The target was a YolD-like protein from Bacillaceae, with this sequence: MEKLQRGNKLWEMKFVLPEHTAALKQWREAQDKISKPTLDEQELMEIGHVVMDSLKHELEVNVIYWEDGDFCEVVGVVERVDRYEKYIKLRTEDDILTIKVDCLMSVERV

The starting binder was this nanobody, numbered sequentially along its chain: QVQLVESGGGLVQAGGSLRLSCVVSGSILGSNVLGWYRQAPGKQRELVAAIIGEGLRAYVDSVKGRFTISKDNAKKTVYLQMNSLKPEDTADYFCNLLILGEDRRRVWGQGTQVTVSS

Modelled complex:
Amino acid sequence: MEKLQRGNKLWEMKFVLPEHTAALKQWREAQDKISKPTLDEQELMEIGHVVMDSLKHELEVNVIYWEDGDFCEVVGVVERVDRYEKYIKLRTEDDILTIKVDCLMSVERV
Amino acid sequence: QVQLVESGGGLVQAGGSLRLSCVVSGSILGSNVLGWYRQAPGKQRELVAAIIGEGLRAYVDSVKGRFTISKDNAKKTVYLQMNSLKPEDTADYFCNLLILGEDRRRVWGQGTQVTVSS
Repeated sequence: MEKLQRGNKLWEMKFVLPEHTAALKQWREAQDKISKPTLDEQELMEIGHVVMDSLKHELEVNVIYWEDGDFCEVVGVVERVDRYEKYIKLRTEDDILTIKVDCLMSVERV
Repeated sequence: QVQLVESGGGLVQAGGSLRLSCVVSGSILGSNVLGWYRQAPGKQRELVAAIIGEGLRAYVDSVKGRFTISKDNAKKTVYLQMNSLKPEDTADYFCNLLILGEDRRRVWGQGTQVTVSS
């Protein structure tokens, strides 16, 4: 019966430990802190208005954001804004992307 | 073809000021980031300040309040005004253009040295 082979494969596929995931998250956060540029509060408020308009009216926006030590660009529609955890969820052509608010560098209507 | 040429580096005493210039030749199409990076001896090159697109400006914490990035579109020049300079600001300073989109690419200038003495 193939159950032993199936069971062994499933057990081996579960080798990813939670502490490995936590370590990756901590490393990424440290990288963001060390070299991350910041906008001033006025510019962040202006970005916030465009984000909220995208959320409310399903308007497509071009987003430039900071990730892994560099600037990235994506187009999508803001699907969710979480004020307590300080992120947005952006629906793109391929998937839903989560971007921390303090990593947003530009948000403009398409 | 885009080229970047920096100028304005030099030797300055701590607390002094210096203004770097970066002249951009050629045409820039699409979303872009124009920025200043620096590299101190024995260290990795790091971002200092950037202009994102047509005007949003971002700074790393170590220079915020002391450095100002700006551009003059008529002169095709990006500036970095550096005030209240400290010895730890000593580095080679590089102008950089990041062109975003499907054919993402990056152009560097040759750099200009800033030395801040005690």

Nothing here was measured in a laboratory: the structures and the effects on binding are all computed predictions.

The first trial made the mutation L100F in the binder's CDR3, and it was predicted to strengthen binding. Leucine had rested against the target's I64 and E73. Phenylalanine kept those neighbours and also reached F71 and C72, although the backbone of binder G101 lost its hydrogen bond to target E73. The broad, flat ring probably covered these strands more fully than a branched side chain could. This design became the incumbent, the best so far and the basis for further mutations.

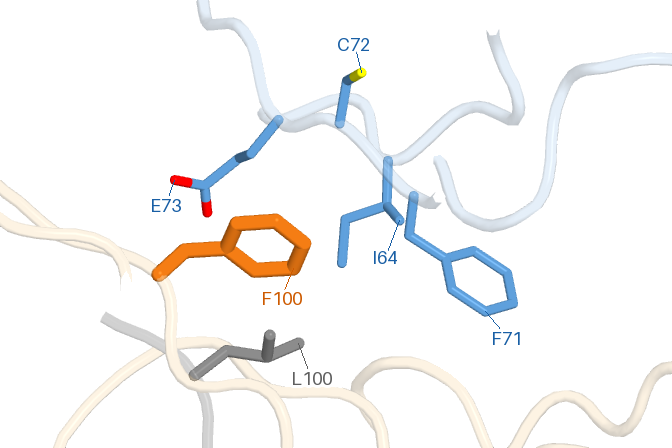
L100F beside target I64, F71, C72 and E73, with the old side chain in gray, the new one in orange and the target's residues in blue. Only one of the repeated predictions is pictured each time, with dashes for its possible hydrogen bonds; the text follows the consensus of the predictions, so the two can differ.

Trial 2 introduced A50I/E54D in CDR2, and the design scored far below the incumbent. Isoleucine touched target F71 as alanine had, but binder I52 lost that ring and met target S106 instead. Binder E54 had lain against target E108 and hydrogen-bonded to it through the backbone, whereas the shorter aspartate made no lasting contact. Either crowding near F71 or the release of E108 could have been responsible.

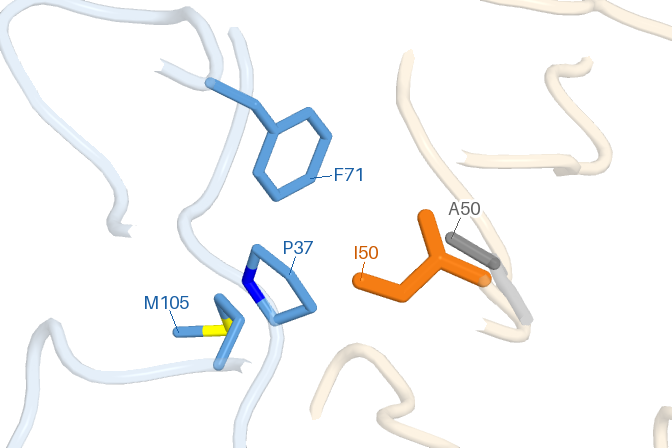
A50I, with target P37, F71 and M105.

In trial 3, the CDR3 pair L98F/R106G was predicted to weaken binding greatly. In the incumbent, L98 sat against target F71 and R106 formed a salt bridge with target D70. Glycine has no side chain to supply that bridge, but the mutant could not be placed reliably on the target, so its contacts remained unknown.

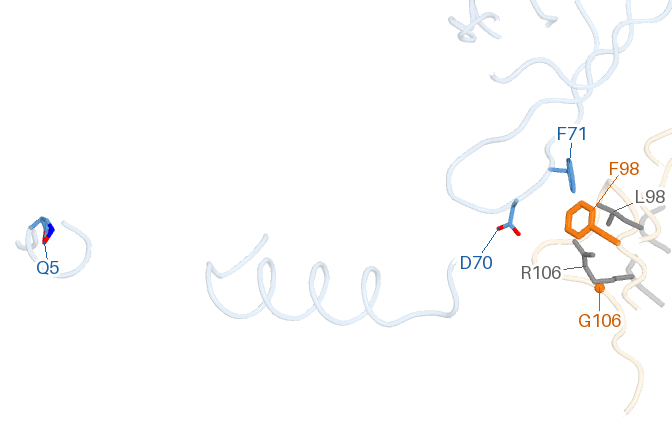
L98F/R106G, with target Q5, D70 and F71.

Trial 4 moved to CDR1 with S31M, which was predicted to be deleterious. Serine's hydrogen bond to target E73 gave way to a hydrophobic contact with target I64, and binder E54 came away from target E108. The new nonpolar contact apparently did not repay those losses.

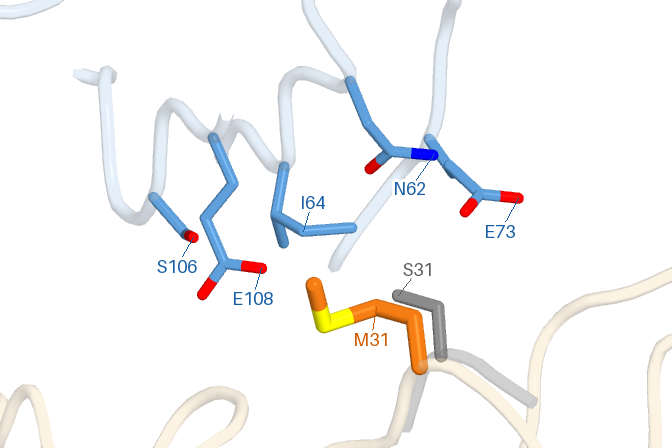
S31M among target N62, I64, E73, S106 and E108.

With F100Y, in trial 5, the nanobody was predicted to bind much more weakly. Like phenylalanine, tyrosine lay across target I64, F71, C72 and E73, and it even added a hydrogen bond to the backbone of F71. The contacts alone therefore did not explain the result. One possibility is that stripping water from the hydroxyl cost more than the new bond returned. F100 stayed.

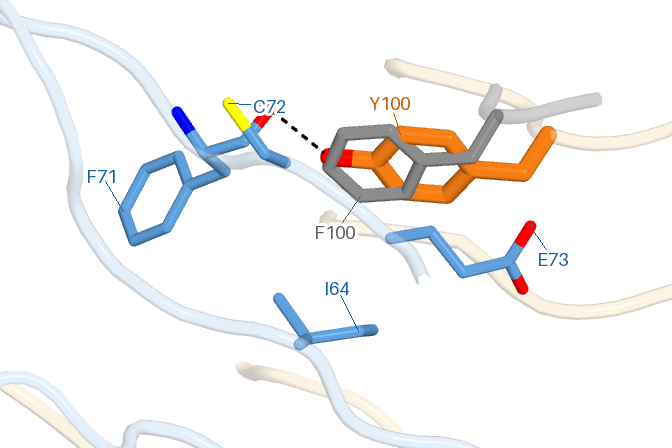
F100Y near target I64, F71, C72 and E73, with the old binder laid onto the new pose.

Trial 6, G53S in CDR2, was predicted to be neutral. Glycine had only grazed target I64, S106 and E108, and serine grazed I64 alone. Binder I52 lost its contact with target F71, and binder E54 its backbone hydrogen bond to target E108, without evident net cost. The incumbent was retained.

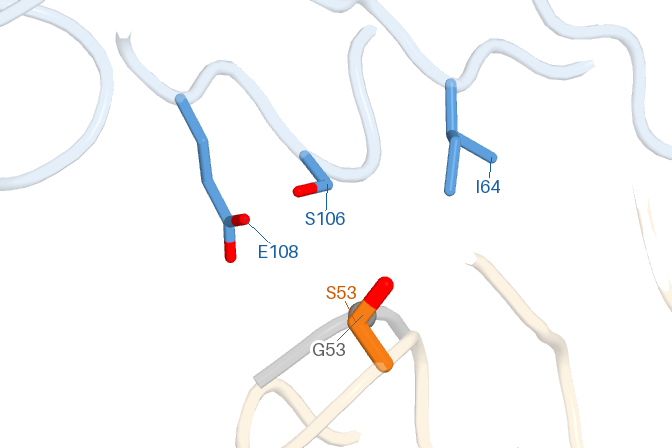
G53S, with target I64, S106 and E108.

Trial 7 combined L56T/Y59R in CDR2, and this design was predicted to bind more tightly. Leucine had touched target E43, I47 and S106. The smaller threonine nestled against target L39, E43 and M105 and hydrogen-bonded to the M105 backbone. Arginine preserved tyrosine's backbone pairing with target T38, added a hydrogen bond to that residue's backbone, and formed a salt bridge with target D40.

The whole pose shifted as well. In the binder's framework, Y37 and L47 reached target I34, and R45 paired with target D32. Meanwhile binder L47 left target W66, binder A50 left target F71, and binder K64 lost its hydrogen bond to target T38. Both new side chains had plausible polar partners, so neither could be given the credit alone. They went forward together in the new incumbent.

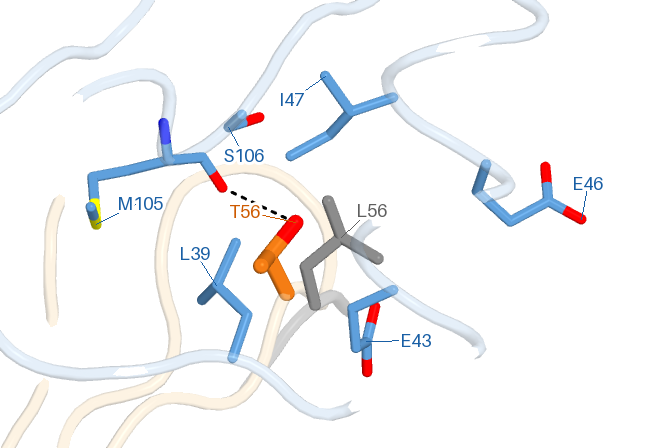
L56T among target L39, E43, E46, I47, M105 and S106.

Trial 8, R59Y/F100L, restored the starting residues at both positions and scored below the incumbent. Tyrosine kept the backbone pairing with target T38 but gave up the salt bridge to D40. Leucine no longer reached target F71 and C72, although binder G101 recovered its hydrogen bond to target E73. Only T56 now differed from the start, so that mutation by itself did not reproduce the accumulated gain.

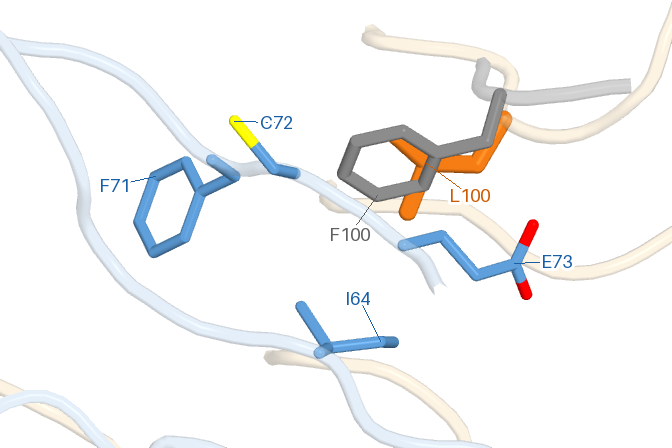
F100L, with target I64, F71, C72 and E73.

In trial 9, R59I was predicted to be strongly deleterious. The main chain still paired with target T38, but the other hydrogen bonds to T38 and the salt bridge to target D40 disappeared. Elsewhere, binder T56 no longer leaned on target M105, and binder Q44 met target Q31. Because this mutation came alone, it suggested more directly that a long, positive side chain suited this acidic loop much better than a branched hydrophobic one.

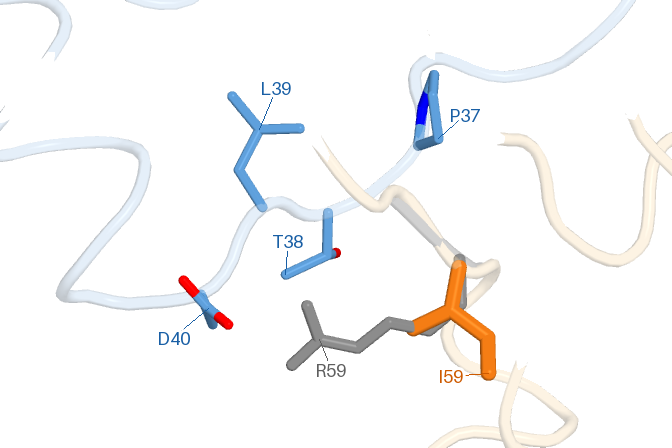
R59I beside target P37, T38, L39 and D40.

Trial 10 brought R59Q/R106S, and the nanobody was predicted to bind worse. Glutamine held target T38 through its backbone but had no charge to offer D40, while serine made no steady contact where arginine had paired with target D70. Some hydrophobic framework contacts were exchanged, and the bridge from binder R45 to target D32 also went. Lost charge pairing was a likely cause, though the share of each mutation was unknown.

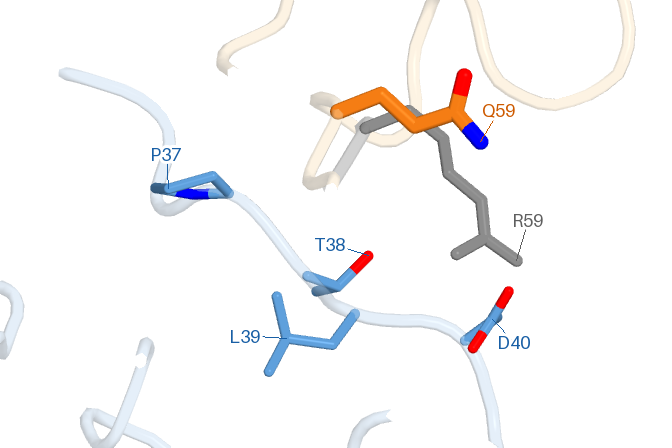
R59Q, with target P37, T38, L39 and D40.

V33L/L98F, in trial 11, enlarged side chains in CDR1 and CDR3 and scored far below the incumbent. Both positions still touched target F71, and phenylalanine also reached target D70. However, binder L47 and I52 lost F71, and binder S31 lost a hydrogen bond it had been making to target N62. The added bulk may have pushed the target's ring away from its other partners.

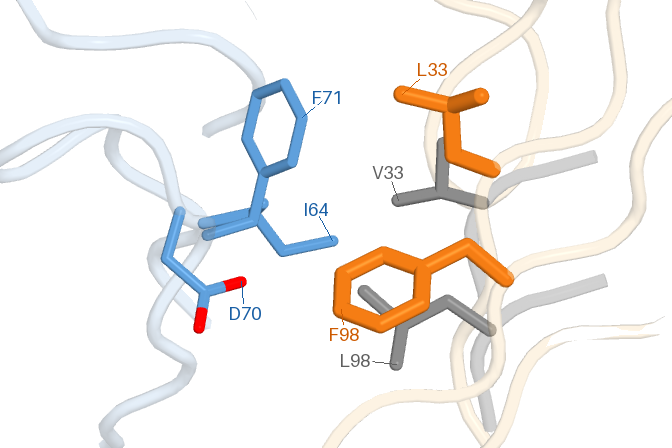
V33L/L98F, with target I64, D70 and F71.

Trial 12 made L98Y alone, and it was predicted to weaken binding. Where leucine had rested against target F71, tyrosine merely brushed D70 and F71. Binder L47 again lost target F71, and the links from binder S31 to target N62 and from binder R45 to target D32 broke. An aromatic ring seemed to fit poorly at position 98.

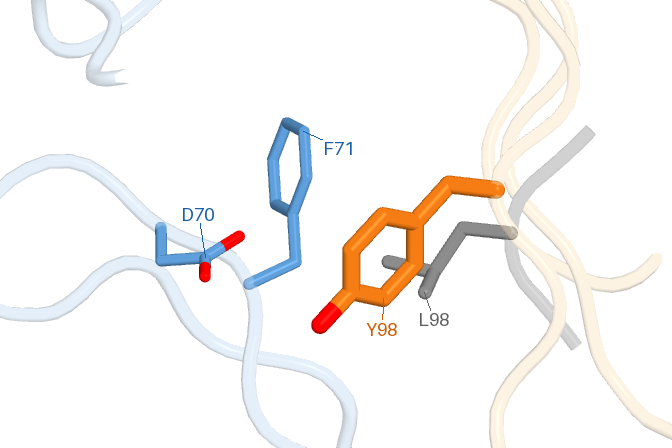
L98Y beside target D70 and F71.

Trial 13 changed the same residue with L98D, and this was predicted to be beneficial. Aspartate gave up leucine's contact with target F71 and placed a negative charge near target D70, which would ordinarily be unfavorable. The contacts did not account for the gain. A smaller side chain might have left more room around F71, or its charge might have steadied the binder's own CDR3 arginines, but both ideas are conjecture. The design with D98 became the incumbent.

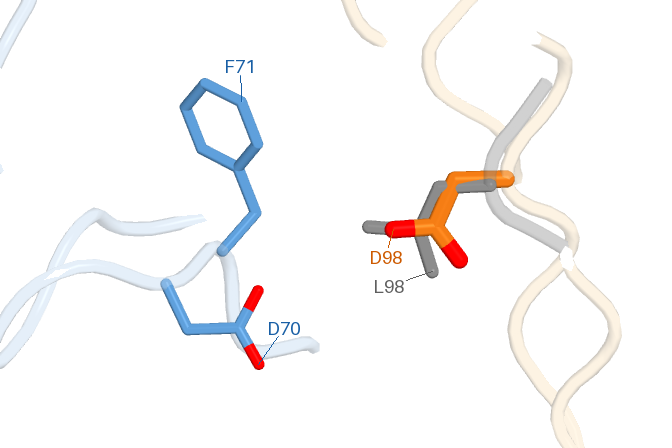
L98D beside target D70 and F71.

In trial 14, N32Y/E54K scored about level with the incumbent and was not kept. Binder position 32 only skimmed target I64, before and after. Lysine at position 54 kept glutamate's contact and backbone hydrogen bond with target E108 while removing the like charge. That brought no net gain, which hinted that charge mattered little at this spot.

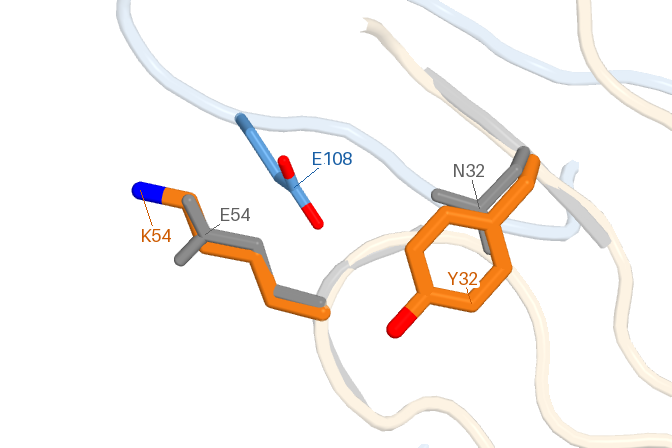
N32Y/E54K, with target E108.

Trial 15, N32T, was predicted to leave binding essentially unchanged. Threonine, like asparagine, made only glancing contact with target I64, as one might expect at the edge of an interface. N32 remained.

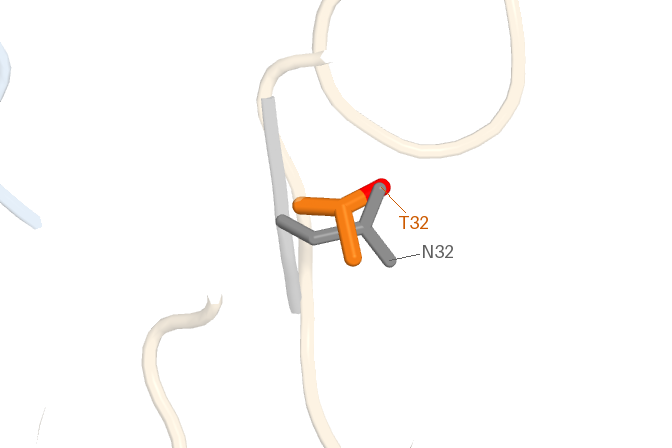
N32T, with no target residue close enough to be drawn.

With A58H in CDR2, the design in trial 16 was predicted to bind more weakly. Histidine still met target P37, but binder L47 lost both P37 and F71, and binder T56 drew away from target E43. The larger side chain probably disturbed a close fit that alanine had allowed.

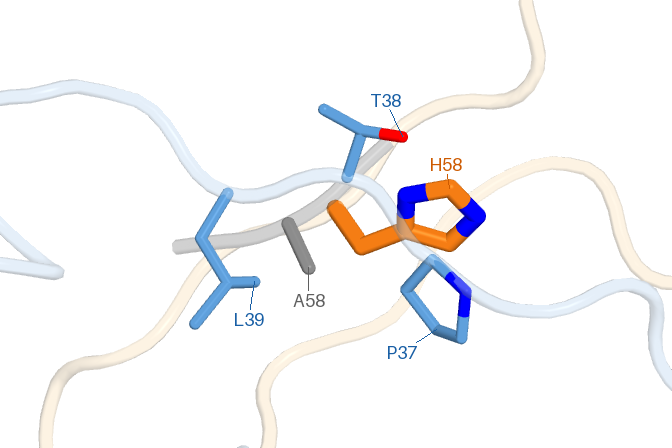
A58H beside target P37, T38 and L39.

Next door, R57H in trial 17 was predicted to be neutral. The backbone hydrogen bond to target E43 survived, while arginine's salt bridge to that glutamate was replaced by a hydrogen bond and close contact from histidine. The exchange appeared roughly even, and the incumbent kept R57.

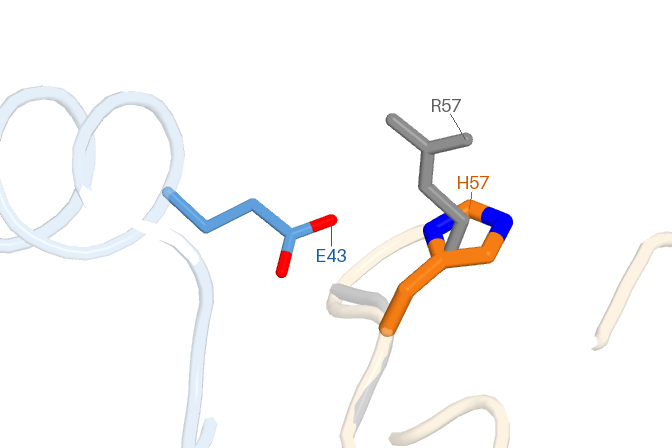
R57H, with target E43.

Trial 18 paired G53D/R59L, and the nanobody was predicted to bind far worse. Aspartate put a negative charge near target E108, which glycine had hardly touched. Leucine kept backbone bonds to target T38 but lost the salt bridge to D40. Binder Y37 and L47 left target I34, binder S31 left target N62, and earlier contacts with target S35, W66 and F71 returned. Added repulsion and lost attraction could both have contributed.

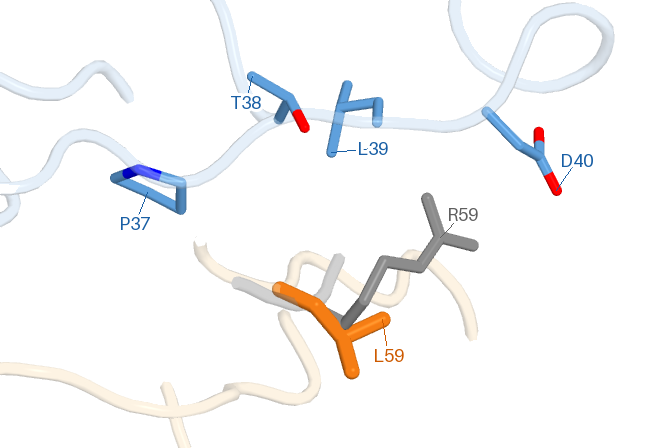
R59L, with target P37, T38, L39 and D40.

The best design overall was therefore the incumbent from trial 13. It carried L56T/Y59R/L98D/L100F and was predicted to bind far better than the starting nanobody, with a confidently modelled interface.

Its sequence was: QVQLVESGGGLVQAGGSLRLSCVVSGSILGSNVLGWYRQAPGKQRELVAAIIGEGTRARVDSVKGRFTISKDNAKKTVYLQMNSLKPEDTADYFCNLDIFGEDRRRVWGQGTQVTVSS

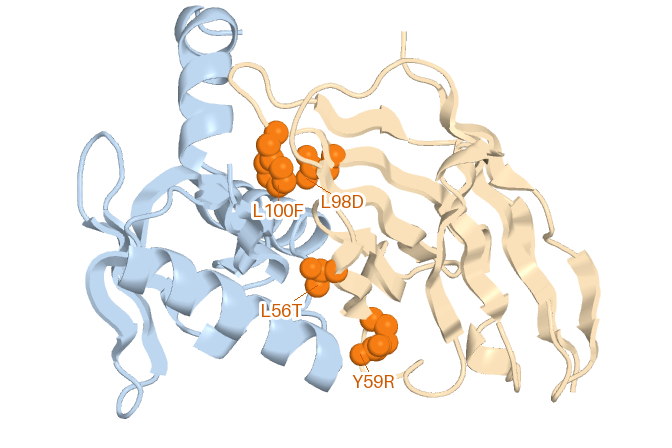
The whole final complex, with the target in pale blue, the binder in pale orange and the side chains that differ from the start as orange spheres.

So what did this target want from a binder? The predictions favored a close hydrophobic fit around target F71 and I64, supplied by binder V33, L47, I52 and F100, with framework Y37 and L47 covering target I34. At position 100, phenylalanine was preferred to leucine and strongly preferred to tyrosine.

They also favored positive side chains facing several of the target's acids: binder R59 at target D40, and binder R104 and R106 at target D70. Every design that gave up R59 or R106 scored lower, though only R59 was replaced on its own, and R104 was never varied. Along CDR2, the favored arrangement included backbone hydrogen bonds to target T38 and E43 and a small, polar T56, which arrived with R59 and bonded to the backbone of target M105. Binder positions 32 and 57 tolerated the substitutions tried.

What the predictions argued against was extra bulk in the close-fitting parts of the binder: methionine at 31, histidine at 58 and an aromatic ring at 98, where aspartate did best for reasons the contacts left open. Larger residues at 33 and 50 and an acid at 53 also looked worth avoiding, although that evidence came only from paired mutations.